# An antibody Fv against a Rheinheimera DUF306 protein

The starting design is an antibody Fv that lies across strands and neighbouring loops of a DUF306 domain-containing protein from Rheinheimera. All structures and effects on binding here are computed estimates, not measurements.

Target: MITSIRRATLLGATFSFAACQPPGLLSGQYIEVNPAGDDKALSLNFEQGSLSGFTGCNRAMGSFNIDKGELVVSQLAGTMMACSEQAMAREQAFTQFLQNKPLLSIEDKVLVLRKDDTEYRFVAQH

Starting design: VH: QVQLQESGPGLVKPSQTLSLTCSFSGFSLTSRYTWVGWIRQPSGKGLEWLAHINGNDVIFYNPSLKSRLTISKDTSKNQVSLKITSVTAADTAVYFCAHLDMWPFTYAYWGQGTLVTVSS VL: DIQMTQSTSSLSASVGDRVTITCRASQSVNDFLNWYQQKPGKAVKLLIYYASKLQSGVPSRFSGSGSGTDYTLTISSLQQEDFATYFCQQVFDFPMTFGQGTKLEIK

Here is the predicted structure of the unmutated complex.
């Protein structure tokens, strides 16, 4: 007579749950990887729901959260310096991109933001 | 005319919480472009930025002090408060509040400062 | 954190002198740099913003220059009221750090 008690073999599966993402996981400064030509590197800084960054010509600030893998940012407040037409166009493109809820992922220590055919890549600074 | 004035306890004992209030006039803290910040200066030392808050409650803290700092505002009273927990002698300083203008991102208007001494 | 270094902590000069105060950042701050004047018992005063822009009401003998990591405040003809401590501040990235200050003293 063999009595066997089957424990829930799902014990290991329950812990793909290290996937709980507390609000503070996205934290610190991130600098654009390989900006084109003479472009100044974009940057983002994340501090517990607050977002700031360099958007190509100006600094911008607002709030953020992560919702279902998307970066959701508030309406940004920015400085209003004038730069070259190229820098201003890049700034407009990047700020519009940020406000379109890009998908956020970490790929081999690179922060990747992606929306449609557009992608920006950033590395963490210490 | 923009004016800011700090008020604080003067003397605080080690391990207690330091509470500061900035009362201001000449602007309202109701817009994402308008900020009030705190800066301190220990005796014989330079200026250290602590925190700032805007009209939409966007907050930034100095990372080296973040676990001990809380900034808040009372828009109806035109006040911003800063709390620093678990103070030590290293927190002895003159504390300033200042109005940050988002364009061009400057602390253009400062209070006169208030001295806080941490001593038993 | 971006470190701001004012290599000269104290500087002696006479009325009428041209004075130069320098500020170096540990990485580029893209002209997001301000200069302030501090006198005992007085509110801190903004002099220069965005590296080279003169704040309203500040005398034209004050000027700012530099780019990238190296910035300079110049007083072209020092006046009696200019004896004070001068700080640079970067506002490019958090935390917004200050230089240690340069005290300008009468000689």

Numbering is sequential along each chain. Heavy-chain Trp35, Phe60, Met102 and Phe105 surround target Met61, together with light-chain Phe94. CDR-H3 also reaches the target loop from Ala77 to Met81, while the light chain covers target Phe54 and Arg59.

Each mutant is built on and compared with the baseline, the best design so far.

## CDR-H3 and the strand face

Q: Heavy-chain Trp103 rests against target Thr79, Met80 and Met81. What does p.Trp103Phe do?

A: The change is predicted to be tolerated, and the baseline stays. Phe103 touches only target Met80, suggesting that tryptophan's wider reach adds little.

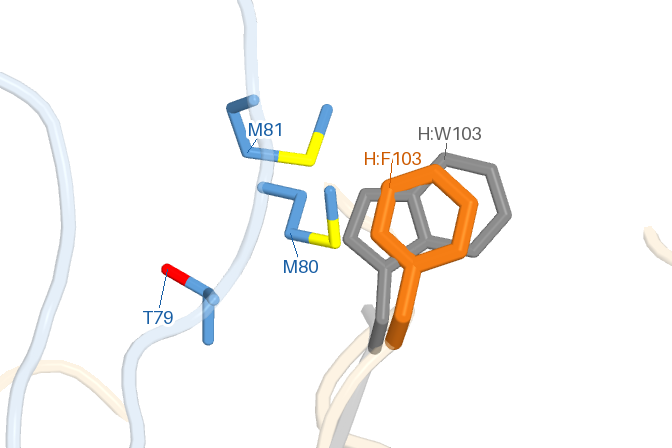
Heavy-chain p.Trp103Phe (old side chain gray, new orange) beside target Thr79, Met80 and Met81 (blue). In every panel, a dashed line is a polar contact in that particular model; only those that persist from model to model count as bonds in the text.

Q: Heavy-chain Val58 touches target Gly62, and heavy-chain Phe60 covers target Ser50, Leu51, Ser52 and Met61. How does p.Val58Tyr + p.Phe60Asn fare?

A: It ranks far worse and cannot be placed reliably on the target. Losing the broad ring at 60 may be responsible, though neither change is isolated.

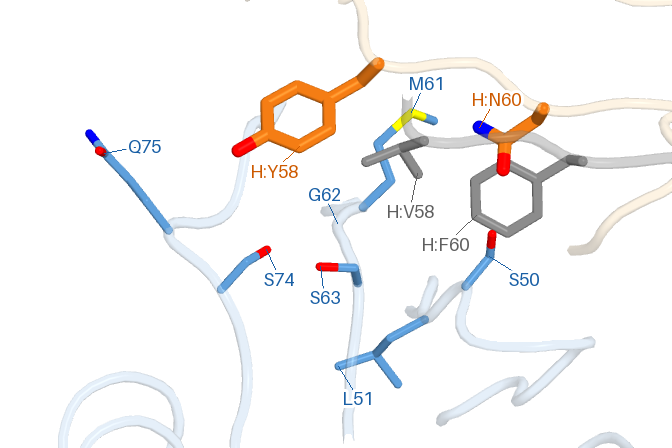
Heavy-chain p.Val58Tyr + p.Phe60Asn with target Ser50, Met61 and Gly62.

Q: Light-chain Tyr50 touches target Met81, while heavy-chain Phe60 covers the strands. What follows heavy-chain p.Phe60Tyr + light-chain p.Tyr50Glu?

A: The pair is predicted to be severely damaging. No dependable arrangement emerges, so contacts cannot explain why.

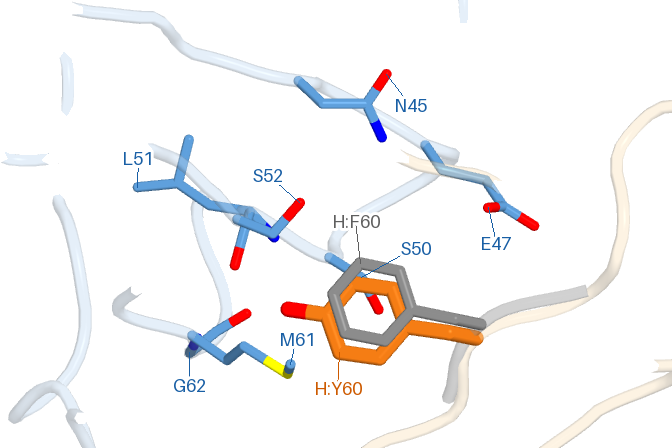
Heavy-chain p.Phe60Tyr, overlaid on the baseline pose, near target Ser50, Leu51 and Ser52.

Q: Heavy-chain Trp103 still spans target Thr79 to Met81. What about p.Trp103Lys?

A: This mutant is predicted to bind much more tightly and becomes the baseline. Lys103 keeps only target Met80, as phenylalanine does, so contacts do not explain the gain. A flexible, charged side chain may suit this loop better than a ring.

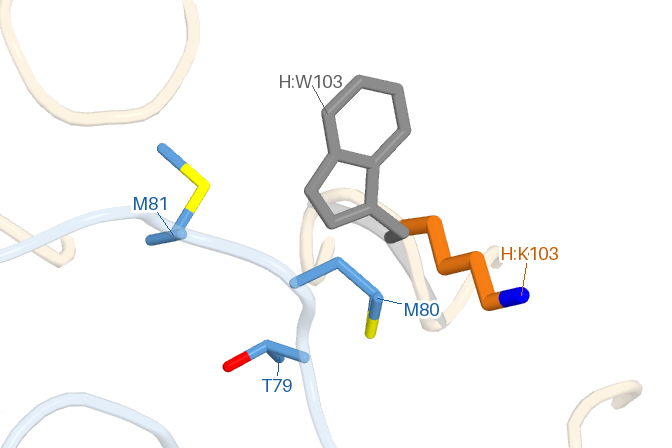
Heavy-chain p.Trp103Lys beside target Thr79, Met80 and Met81.

## CDR-H1, CDR-H2 and CDR-L1

Q: Heavy-chain Tyr33 leans on target Ala77. What is the effect of p.Tyr33Gly?

A: The modelled interface deteriorates sharply. Gly33 only grazes that alanine; removing the ring probably costs packing and loosens CDR-H1.

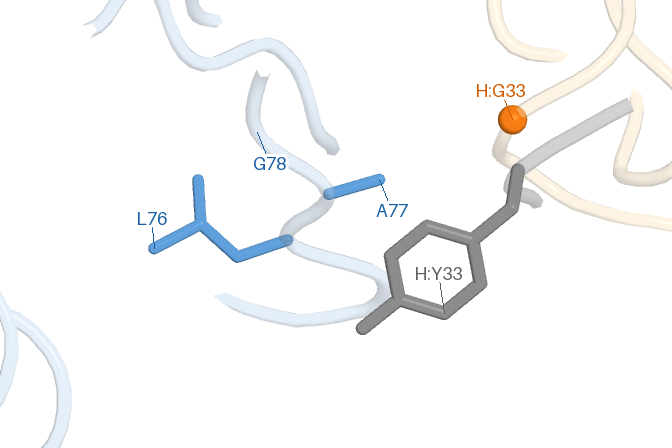
Heavy-chain p.Tyr33Gly with target Leu76, Ala77 and Gly78.

Q: Heavy-chain Val58 meets target Gly62, and light-chain Phe32 meets target Asn58, Arg59 and Thr79. How does heavy-chain p.Val58Glu + light-chain p.Phe32Tyr compare?

A: It ranks worse. Glu58 gains hydrogen bonds to target Ser63, and Tyr32 to target Thr79 and the Cys57 and Arg59 backbones, but heavy-chain Phe60 loses target Met61. The new bonds may not repay the cost of stripping water from polar groups.

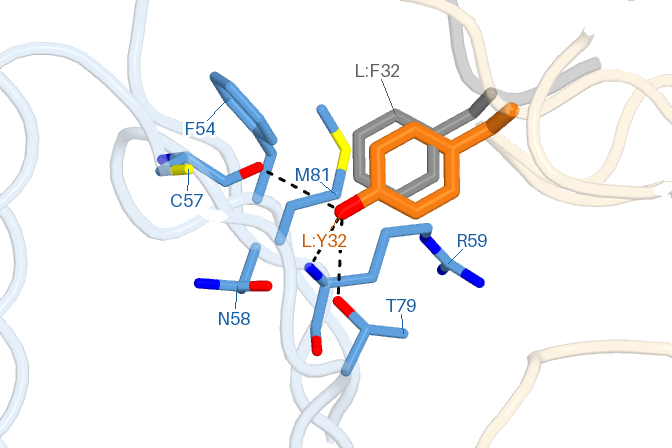
Light-chain p.Phe32Tyr with target Cys57, Arg59 and Thr79.

Q: The heavy-chain Tyr61 backbone hydrogen-bonds to target Glu47, and light-chain Phe32 retains its contacts. What comes of heavy-chain p.Tyr61Lys + light-chain p.Phe32Gln?

A: This is predicted to diminish binding greatly. Lys61 scarcely reaches target Glu47, and Gln32 trades target Asn58, Arg59 and Thr79 for Met81. Losing either ring could be the cause.

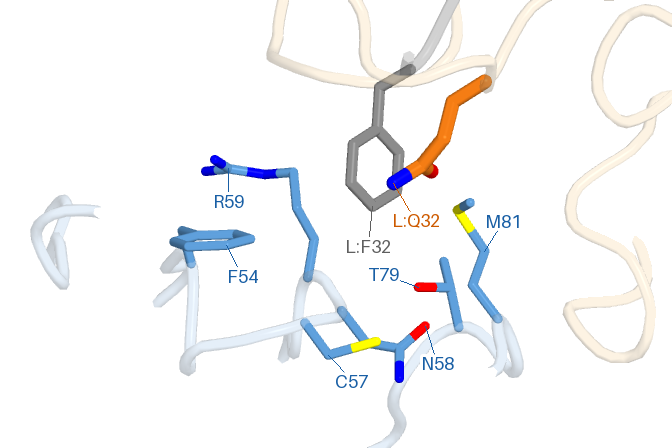
Light-chain p.Phe32Gln with target Asn58, Arg59 and Met81.

## Around target Met61 and Met81

Q: Heavy-chain Phe105 contacts target Met61 and Thr79, and light-chain Tyr50 contacts target Met81. What does heavy-chain p.Phe105Leu + light-chain p.Tyr50Gln do?

A: The modelled interface improves, and both changes join the baseline. Each position keeps its partners, and Leu105 adds target Arg59. Slimmer side chains may fit more easily, though the credit cannot be divided.

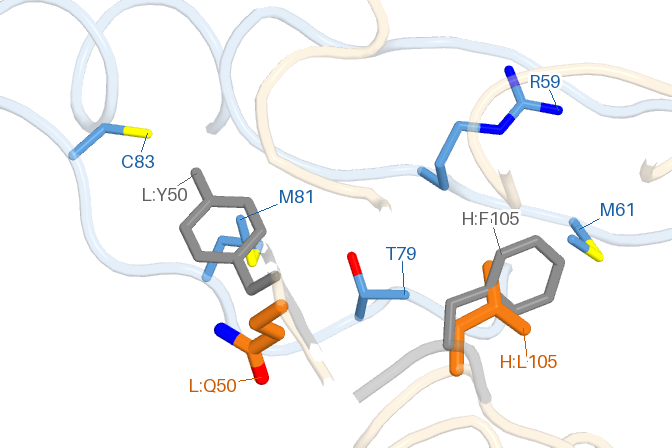
Heavy-chain p.Phe105Leu + light-chain p.Tyr50Gln with target Arg59, Met61, Thr79 and Met81.

Q: Heavy-chain Lys103 touches target Met80, and light-chain Phe32 touches target Asn58, Arg59, Thr79 and Met81. How does heavy-chain p.Lys103Trp + light-chain p.Phe32Tyr fare?

A: It is predicted to bind more weakly. Trp103 regains target Thr79 and Met81, and Tyr32 again forms its hydrogen bonds. Given lysine's earlier advantage, its removal probably outweighs these additions.

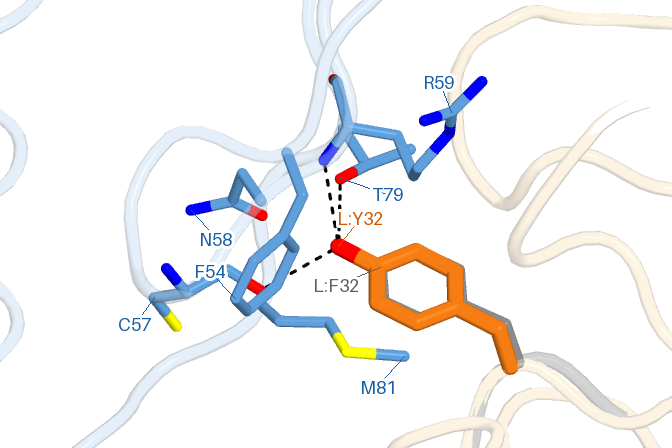
Light-chain p.Phe32Tyr beside target Cys57, Arg59 and Thr79.

Q: Heavy-chain Met102 lies along target Met61, Ala77 and Gly78, and light-chain Gln50 meets target Met81. What about heavy-chain p.Met102Leu + light-chain p.Gln50Tyr?

A: The combination is predicted to be damaging. Tyr50 keeps target Met81, but Leu102 misses target Gly78, and heavy-chain Lys66 loses its salt bridge to target Glu47. Branched leucine may lack methionine's reach.

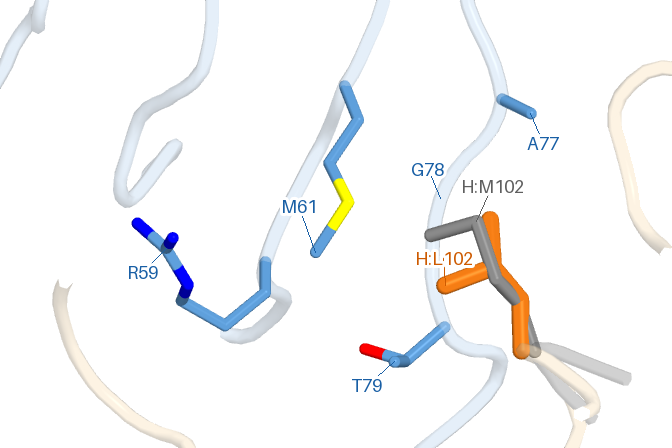
Heavy-chain p.Met102Leu with target Met61, Ala77 and Gly78.

## The light-chain edge and heavy-chain centre

Q: Light-chain Phe92 rests on target Phe54 and hydrogen-bonds through its backbone to target Arg59. With heavy-chain Met102 seated as before, what follows heavy-chain p.Met102Leu + light-chain p.Phe92Asp?

A: The mutant ranks far worse. Leu102 again misses target Gly78, while Asp92 keeps the backbone bond but loses target Phe54. Aspartate is probably a poor substitute in this aromatic pairing.

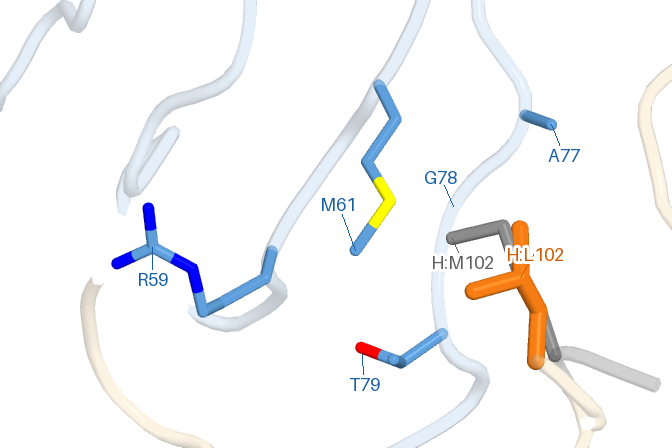
Heavy-chain p.Met102Leu beside target Met61, Ala77 and Gly78.

Q: Heavy-chain Phe60 covers target Ser50 to Ser52 and Met61, and light-chain Asn30 hydrogen-bonds to target Lys40. How does heavy-chain p.Phe60Tyr + light-chain p.Asn30His compare?

A: The modelled interface deteriorates greatly. Tyr60 exchanges packing against target Leu51 for a hydrogen bond to its backbone. His30 touches target Lys40 and Phe54 but lacks asparagine's hydrogen bond. Both Tyr60 mutants fare badly, hinting that the hydroxyl is unwelcome.

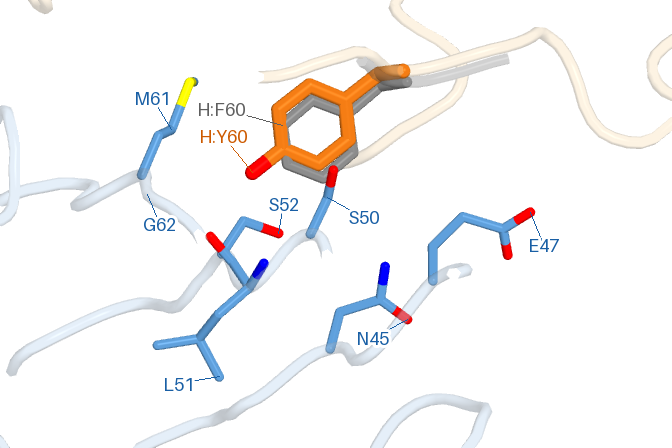
Heavy-chain p.Phe60Tyr with target Ser50, Leu51, Ser52 and Met61.

Q: Heavy-chain Lys103 meets target Met80, and light-chain Phe92 meets target Phe54 and Arg59. What does heavy-chain p.Lys103Tyr + light-chain p.Phe92Glu do?

A: It is predicted to bind far more weakly, with no trustworthy placement to inspect. Earlier mutants cast suspicion on both a ring at 103 and an acid at 92.

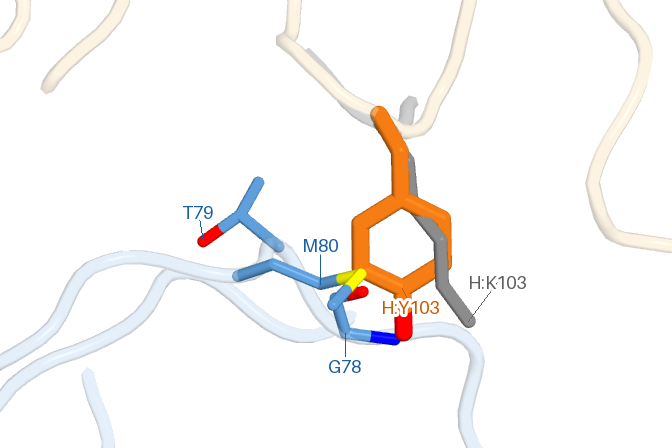
Heavy-chain p.Lys103Tyr, overlaid on the baseline pose, near target Gly78, Thr79 and Met80.

Q: Heavy-chain Pro104 has no consistent target partner, and light-chain Met96 only brushes target Met61. What comes of heavy-chain p.Pro104Leu + light-chain p.Met96Glu?

A: The pair is predicted to boost binding and joins the baseline. Leu104 makes no lasting contact, and Glu96 merely skims target Arg59 and Met61. However, backbone hydrogen bonds appear from heavy-chain Lys103 to target Met80 and from light-chain Val91 to target Arg59. The loops may settle differently, perhaps helped by glutamate's attraction to arginine.

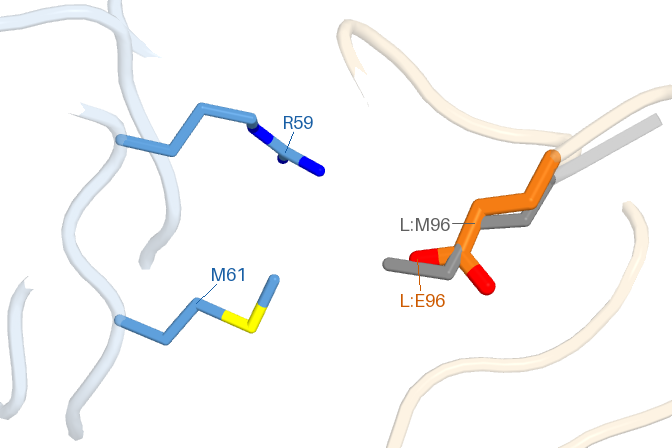
Light-chain p.Met96Glu with target Arg59 and Met61.

## The whole interface

The best design ranks far better than the start and has a confidently modelled interface. It carries heavy-chain p.Trp103Lys + p.Pro104Leu + p.Phe105Leu and light-chain p.Tyr50Gln + p.Met96Glu.

Best design: VH: QVQLQESGPGLVKPSQTLSLTCSFSGFSLTSRYTWVGWIRQPSGKGLEWLAHINGNDVIFYNPSLKSRLTISKDTSKNQVSLKITSVTAADTAVYFCAHLDMKLLTYAYWGQGTLVTVSS VL: DIQMTQSTSSLSASVGDRVTITCRASQSVNDFLNWYQQKPGKAVKLLIYQASKLQSGVPSRFSGSGSGTDYTLTISSLQQEDFATYFCQQVFDFPETFGQGTKLEIK

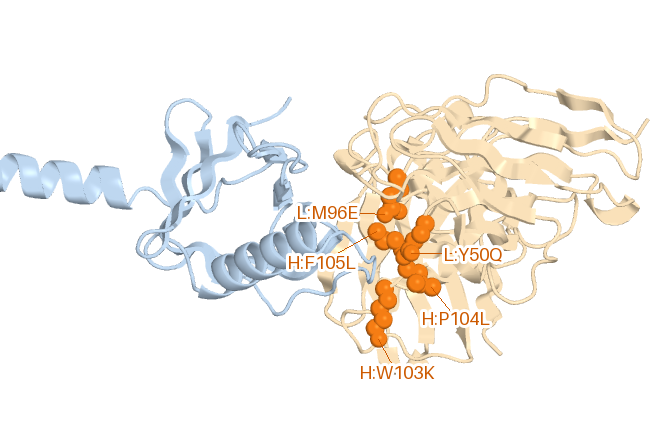
The whole complex, with the target pale blue, the binder pale orange and changed side chains as orange spheres.

The predictions favor hydrophobic cover for target Met61, including heavy-chain Phe60 and Met102, flanked by rings at heavy-chain Tyr33 and light-chain Phe32 and Phe92. Beside target Met80, they prefer lysine at heavy-chain 103. Heavy-chain Leu105 with light-chain Gln50, and heavy-chain Leu104 with light-chain Glu96, are supported only as pairs.

They disfavor glycine at heavy-chain 33 and, on paired evidence, asparagine or tyrosine at heavy-chain 60, leucine at heavy-chain 102 and acids at light-chain 92. Extra contacts or hydrogen bonds alone do not ensure a better predicted fit.